Client: My target is a restriction endonuclease from Halobacteria: MSATEDGITDLMADYLRDSGINTRTQISISTPGTRNQPDYQIDNGGTYVGEAKWGSKKWQGFAEARDYGNLTGVNGSFLITYPEELKDEGAQSRLTGDVAESVLSGHEFSCAFMREDEDTDIETLEIHEIPEWIQSNIKRETLMGRGLLVAS

The starting design is an 85-residue minibinder: LSRRKRPQTPEEEEEFRRLVEYAIREMDKMDEIAEEAKREGSPRGRRRIALIERAQKRLMRILLLYAPLEEAERAVEEFWRELGQ

Structure prediction before any mutation:
């Protein structure tokens, strides 16, 4: 467990909320038969859950995010990894009240939005690209659920 | 790749756990090679990066579809063979 990872997750969630995305962290979801709880929950025409990991644990995070996507009531899942240089910024857990963009700007985040029946890509995103990336993927999942977009 | 059902028995869960552990380990090794290839900045490096991306995408699909461990082993073996060419 890393307090710094949770601190970055809280900052990211603040940024997403400021961007109009209904984002929750520190989720107390009782899920029978699972030991893991998602780091993010986004409610936008459905329930989407996310996992946060340091970049060195990217593939473990991918596997966990995939498992979340299979939970009942979850419409999709994603992974956001944090670049390792943020660990060396020992002030992340001390930066309560900081503007999230100020802390997270200038870094690259490896992100994946899970696809159950198609290829999942790892994308390298800067902070300002993440809100649209989330919304675009949620829109795509909604259209696929209605049969309006065929997976490619 | 055929979609398989989520593990239903303790034996299937153990097999899936082994698949996940294997795939993570191998994809981490591929990441290390990709970083070296990026620093190299050469046609050889770019070819290695492309092979890594293809192999990791195949392994991601294997995990997403609950495919058998043998499929992941085959993907990794083919990757190493191609990388050595």
């Amino acid at each position: 467990m890393s307090a710094t990872e949770d601190g970055i997750t809280d900052l990211m969630a603040d940024y997403l909320r400021d961007s109009g995305i209904n984002t929750r962290t520190q989720i107390s979801i009782s899920t029978p038969g699972t030991r893991n709880q998602p780091d993010y929950q986004i409610d936008n025409g459905g329930t989407y859950v996310g996992e946060a990991k340091w970049g060195s644990k990217k593939w473990q995070g991918f596997a966990e995010a995939r498992d979340y996507g299979n939970l009942t009531g979850v419409n999709g899942s994603f992974l956001i990894t944090y670049p390792e240089e943020l660990k060396d910024e020992g002030a992340q857990s001390r930066l309560t009240g900081d503007v999230a963009e100020s802390v997270l700007s200038g870094h690259e985040f490896s992100c994946a939005f899970m696809r159950e029946d198609e290829d999942t890509d790892i994308e390298t995103l800067e902070i300002h690209e993440i809100p649209e990336w989330i919304q675009s993927n949620i829109k795509r999942e909604t259209l696929m659920g209605r049969g309006l977009l065929v997976a490619s | 790749l055929s979609r398989r059902k989520r593990p239903q028995t303790p034996e299937e869960e153990e097999e899936f756990r082994r698949l996940v552990e294997y795939a993570i380990r191998e994809m981490d090794k591929m990441d290390e090679i990709a970083e070296e290839a990026k620093r190299e900045g050469s046609p050889r490096g770019r070819r290695r990066i492309a092979l890594i991306e293809r192999a990791q995408k195949r392994l991601m699909r294997i995990l997403l579809l609950y495919a058998p461990l043998e499929e992941a082993e085959r993907a990794v073996e083919e990757f190493w063979r191609e990388l050595g060419q």

How does it sit?

Consultant: The structures and binding changes here are all predictions, not measurements. The binder lays two helices against the target. Its Ile24, Met27, Gln56 and Met60 surround target Trp59, while its Met60, Leu63 and Leu64 cover target Phe62. Binder Phe16 and Tyr66 flank target Arg66, and salt bridges include binder Asp31 with target Lys58. Residues belong to the binder unless I say target.

Client: What about glutamate in place of Asp28, with methionine in place of Leu63?

Consultant: That ranks higher and becomes the running best. Position 28 only grazes target Trp59 either way. Met63, in the second helix, stays against target Phe62 and adds a backbone hydrogen bond to target Arg66. Neither substitution can be credited alone.

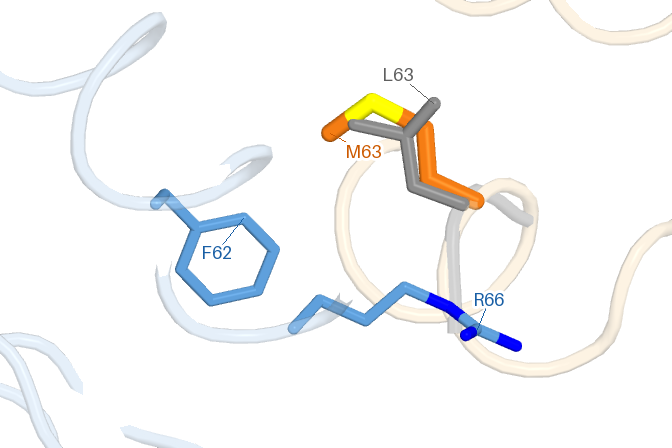
Methionine in place of Leu63 near target Phe62 and Arg66, with the old side chain gray, the new orange and target residues blue. In every panel, a dashed line is a polar contact in that particular model; the text counts only contacts that most of the models share.

Client: And leucine in place of Met27?

Consultant: A predicted gain, carried forward. Both side chains reach from the first helix to target Trp59. Leucine is less flexible, so it may give up less freedom on meeting the ring.

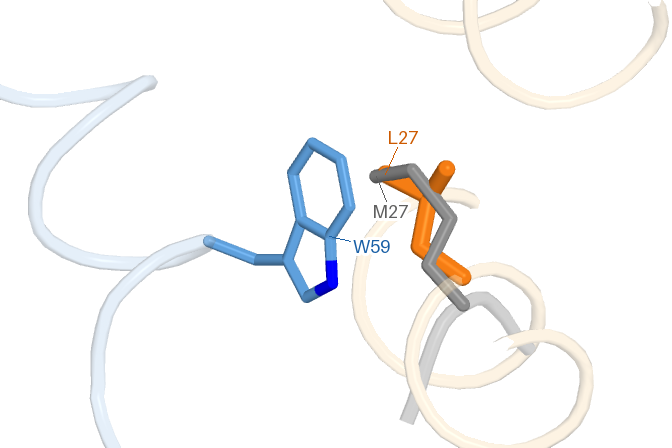
Leucine in place of Met27, beside target Trp59.

Client: Methionine in place of Leu27, with lysine in place of Met60?

Consultant: This is expected to be a weaker binder. Besides undoing the previous substitution, it brings a charge among the target's aromatic rings. Lys60 hydrogen-bonds to the backbone of target Thr120 but loses target Ile122, while Met63 and Leu64 leave target Phe62.

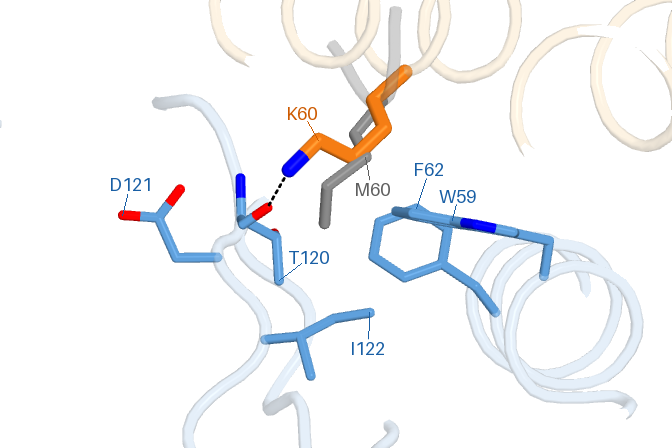
Lysine in place of Met60, among target Trp59, Phe62, Thr120 and Ile122.

Client: Leucine in place of Arg18?

Consultant: It ranks about the same, so Arg18 stays. Neither residue makes lasting contact with the target.

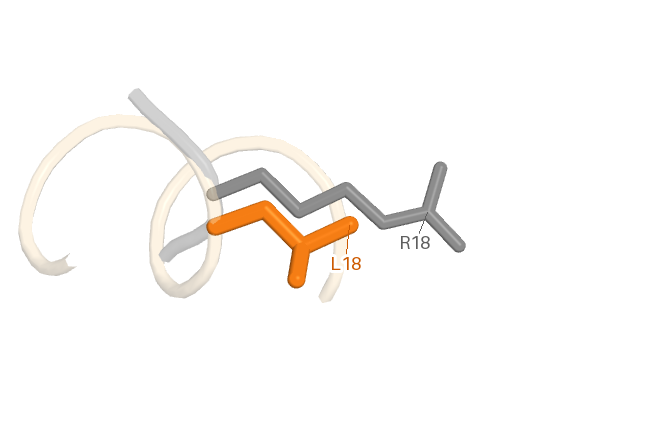
Leucine in place of Arg18, with no target residue close enough to show.

Client: What of lysine in place of Arg4 and isoleucine in place of Leu27?

Consultant: A large predicted loss. Beforehand, loop residue Arg4 has no steady partner and Leu27 rests on target Trp59. The variant cannot be placed reliably, so contacts cannot explain the drop.

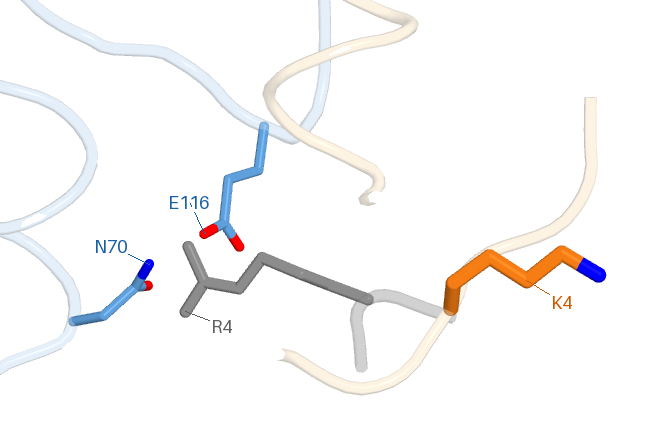
Lysine in place of Arg4, overlaid on the earlier pose near target Asn70 and Glu116.

Client: Methionine in place of Leu27, with glutamine in place of Met60?

Consultant: That ranks far lower. Met27 still meets target Trp59, but Gln60 loses target Thr120 and Ile122, and Met63 and Leu64 again leave target Phe62. Together with the lysine variant, this suggests the patch prefers a nonpolar residue, though both also lack Leu27.

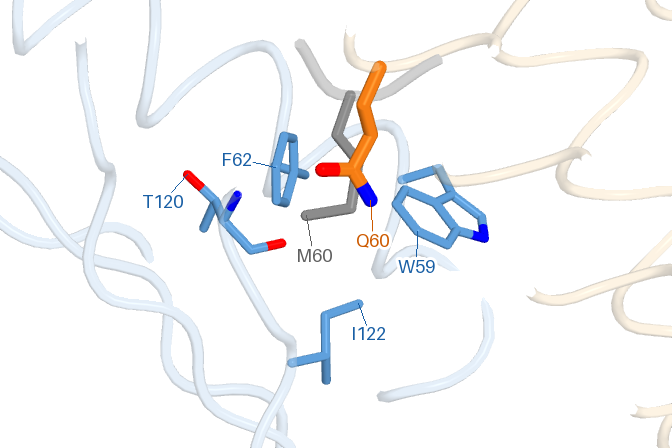
Glutamine in place of Met60, among target Trp59, Phe62, Thr120 and Ile122.

Client: Tyrosine in place of Phe16, plus tryptophan in place of Leu27?

Consultant: The pair gives a predicted loss. Tyr16 trades packing against target Arg66 for a hydrogen bond to target Asp67, and Trp27 reaches target Phe62 as well as Trp59. The lost packing or the added bulk could be responsible.

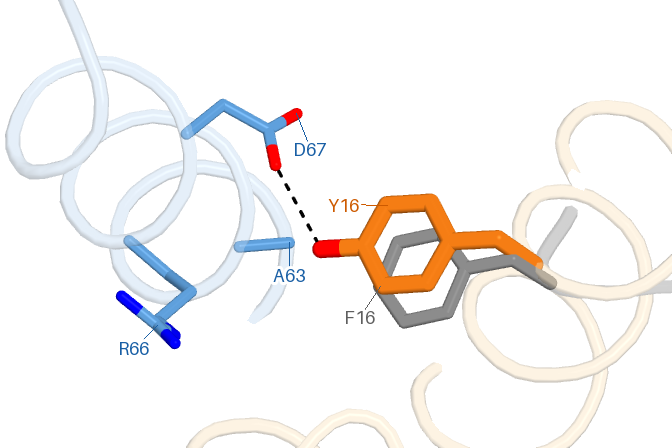
Tyrosine in place of Phe16, near target Ala63, Arg66 and Asp67.

Client: Glutamine in place of Arg6, with phenylalanine in place of Ile24?

Consultant: This is expected to be a much weaker binder, and its placement is uncertain. In the running best, Arg6 skims target Asn70 and Ile24 fits against target Trp59 and Gln60. A ring might crowd that spot, but the cause is unresolved.

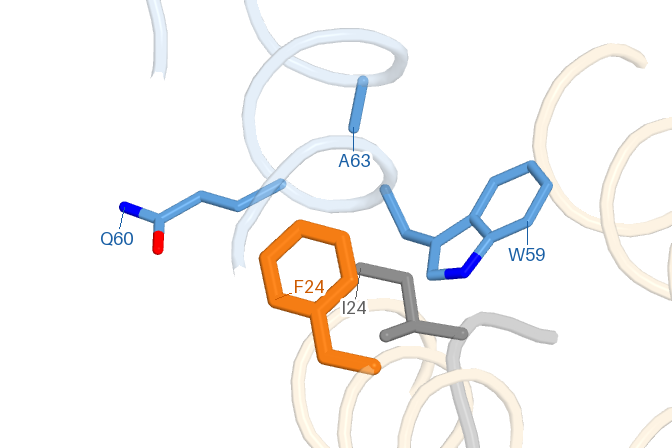
Phenylalanine in place of Ile24, near target Trp59, Gln60 and Ala63.

Client: How about aspartate in place of Phe16?

Consultant: A large predicted gain, and the new running best. Where phenylalanine leans on target Arg66, aspartate forms a salt bridge with it. That attraction apparently outweighs the like charge of nearby target Asp67. Elsewhere, Met63 gains contact with target Ala63 and Tyr66 hydrogen-bonds to target Asp67, while Gln56 eases off target Trp59.

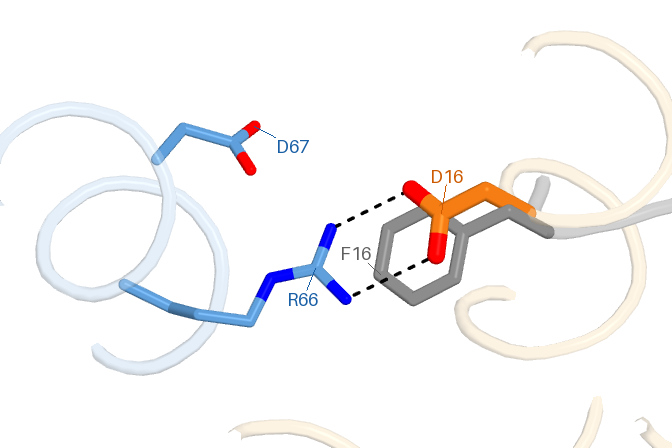
Aspartate in place of Phe16, beside target Arg66 and Asp67.

Client: Histidine in place of Arg3?

Consultant: The ranking hardly moves, so Arg3 stays. This loop arginine now only brushes target Glu116, and histidine finds no regular partner, so little seems at stake.

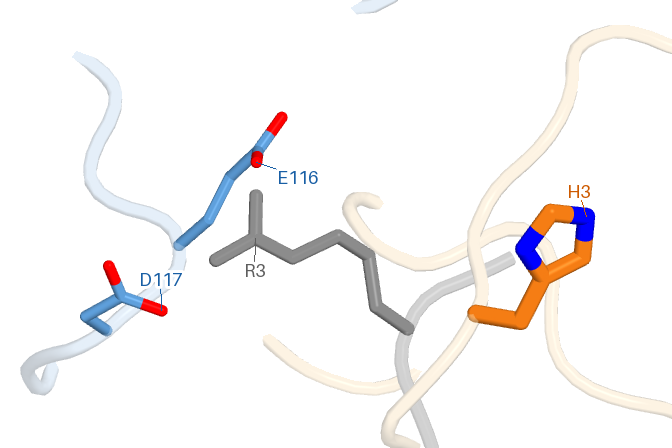
Histidine in place of Arg3, near target Glu116 and Asp117.

Client: Asparagine in place of Glu28?

Consultant: It ranks about level and is not kept. The shorter side chain gives up a hydrogen bond to target Gln60 and just grazes target Trp59, suggesting that bond contributes little.

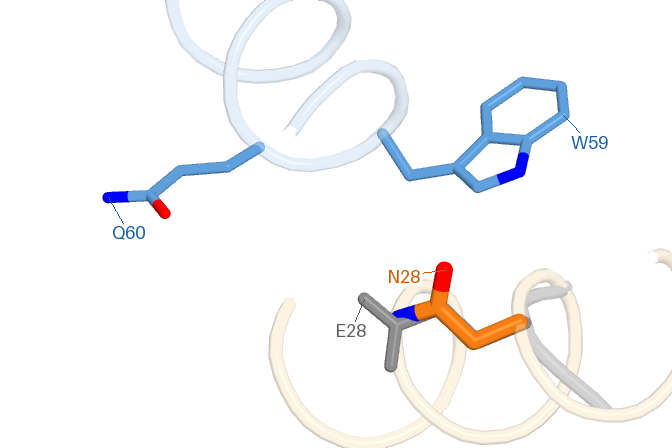
Asparagine in place of Glu28, near target Trp59 and Gln60.

Client: Leucine in place of Arg6, with tyrosine in place of Asp31?

Consultant: That variant ranks lower. Leu6 keeps arginine's contact with target Asn70, but Tyr31 loses both the salt bridge to target Lys58 and the hydrogen bond to target Trp59. Removing the acid is the likelier cause, though it is not isolated.

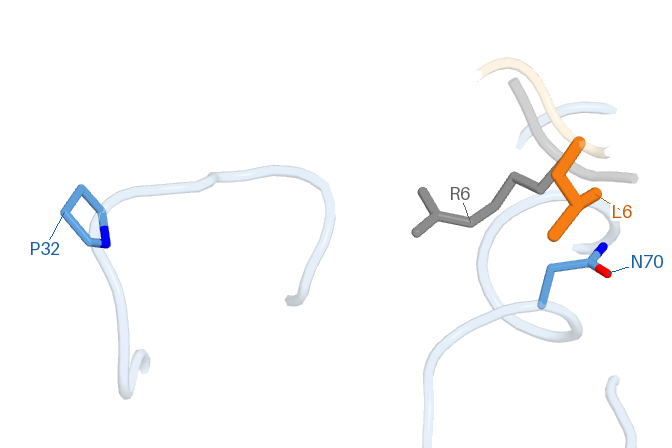
Leucine in place of Arg6, near target Pro32 and Asn70.

Client: Alanine in place of Asp16, and lysine in place of Leu27?

Consultant: The predicted loss is large. Alanine cannot pair with target Arg66, and lysine brings a charge to leucine's seat on target Trp59. The binder shifts, and Asp31 loses its bonds to target Lys58 and Trp59. Both substitutions may contribute.

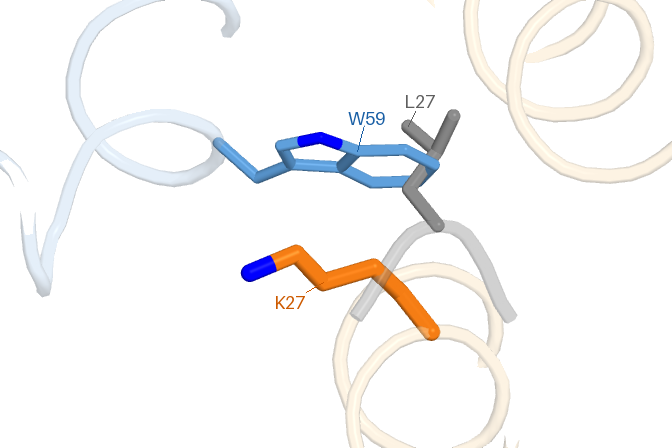
Lysine in place of Leu27, beside target Trp59.

Client: Glutamate in place of Asp31?

Consultant: Predicted binding is essentially unchanged, and Asp31 stays. Glutamate makes the same bonds to target Lys58 and Trp59, so the acidic group seems to matter more than its reach.

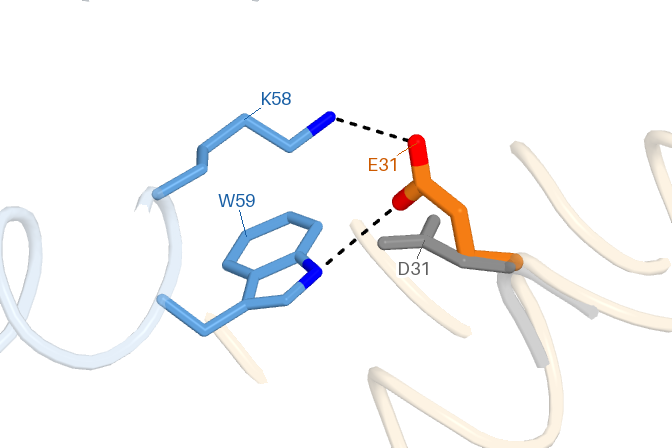
Glutamate in place of Asp31, beside target Lys58 and Trp59.

Client: Phenylalanine in place of both Glu28 and Tyr66?

Consultant: The variant ranks about the same, so neither is kept. Phe28 swaps a hydrogen bond for packing across target Ser56, Lys57, Trp59 and Gln60. Phe66 still lies against target Arg66 and Asn70 but loses tyrosine's hydrogen bonds to target Asp67 and Asn70. The effects could be small or could cancel.

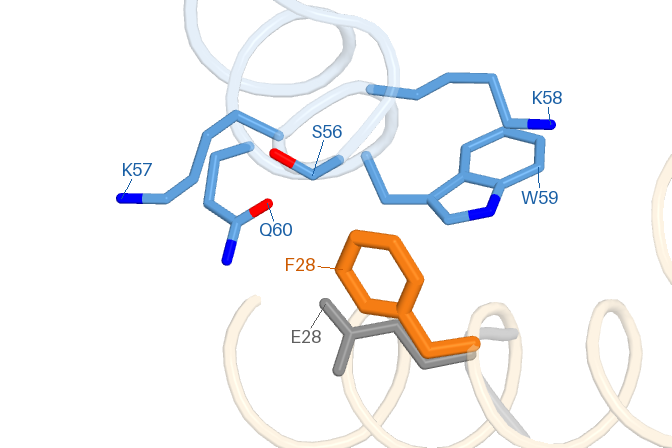
Phenylalanine in place of Glu28, near target Ser56, Lys57, Trp59 and Gln60.

Client: Arginine in place of Glu13?

Consultant: No real change is predicted, and Glu13 stays. Neither residue engages the target consistently, which may be why reversing the charge is tolerated.

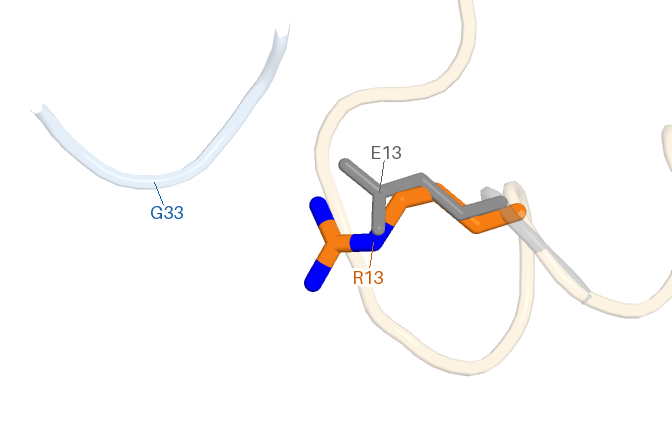
Arginine in place of Glu13, with target Gly33.

Client: Alanine in place of Gln56?

Consultant: It is expected to be a far weaker binder. Ala56, in the second helix, settles against target Trp59, which glutamine only skims, and Asp31 also gains packing there. Tyr66 loses its packing against target Asn70. These contacts do not readily explain so large a drop.

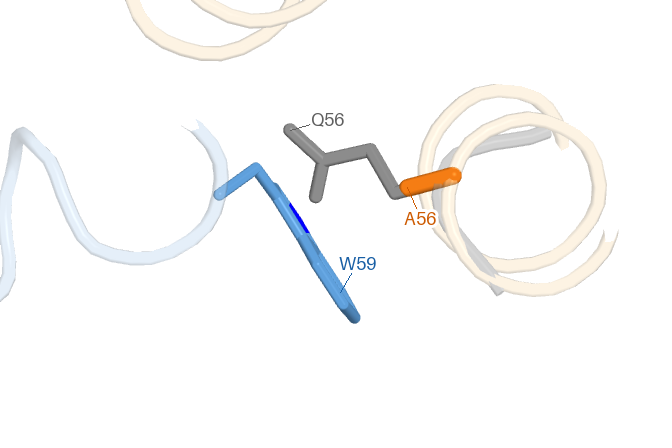
Alanine in place of Gln56 beside target Trp59, with the old binder overlaid on the new pose.

Client: Glutamine in place of Glu28?

Consultant: That ranks alongside the running best, which stands. The hydrogen bond to target Gln60 gives way to glancing contacts with target Ser56, Trp59 and Gln60, again suggesting it is dispensable.

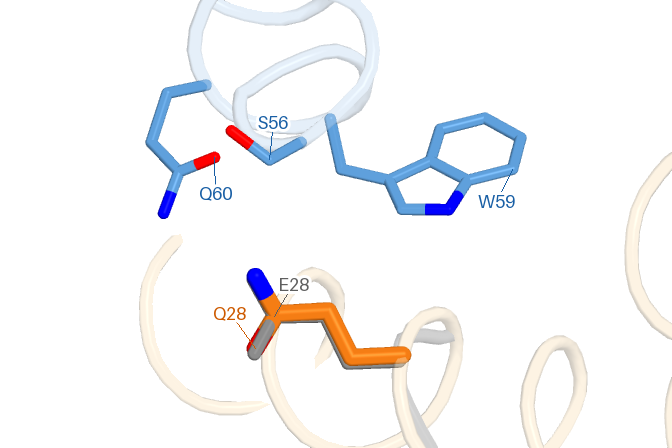
Glutamine in place of Glu28, near target Ser56, Trp59 and Gln60.

Client: Which design is best overall?

Consultant: The one carrying Asp16, Leu27, Glu28 and Met63, which ranks far above the start and has a confidently predicted interface: LSRRKRPQTPEEEEEDRRLVEYAIRELEKMDEIAEEAKREGSPRGRRRIALIERAQKRLMRIMLLYAPLEEAERAVEEFWRELGQ

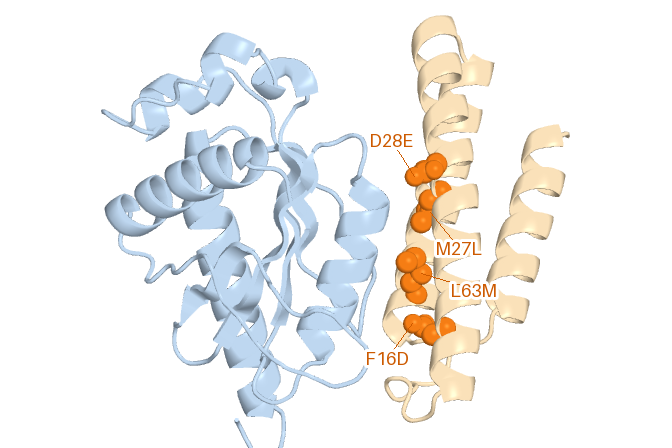
The final complex, with the target pale blue, the binder pale orange and side chains that differ from the start as orange spheres.

Client: So what does this target want from a binder?

Consultant: The predictions favor a nonpolar center flanked by acids. Ile24, Leu27, Met60, Met63 and Leu64 cover target Trp59 and Phe62, with leucine preferred to methionine at 27. Aspartate at 16 pairs with target Arg66, and either acid at 31 pairs with target Lys58. Gln56 is worth keeping, though the reason is unclear. Positions 3, 13, 18 and 28 look tolerant.

Avoid alanine at 56. More tentatively, since the evidence comes from paired substitutions, avoid polar residues at 60, aromatic rings at 24 or 27, isoleucine or lysine at 27, and losing the acid at 31.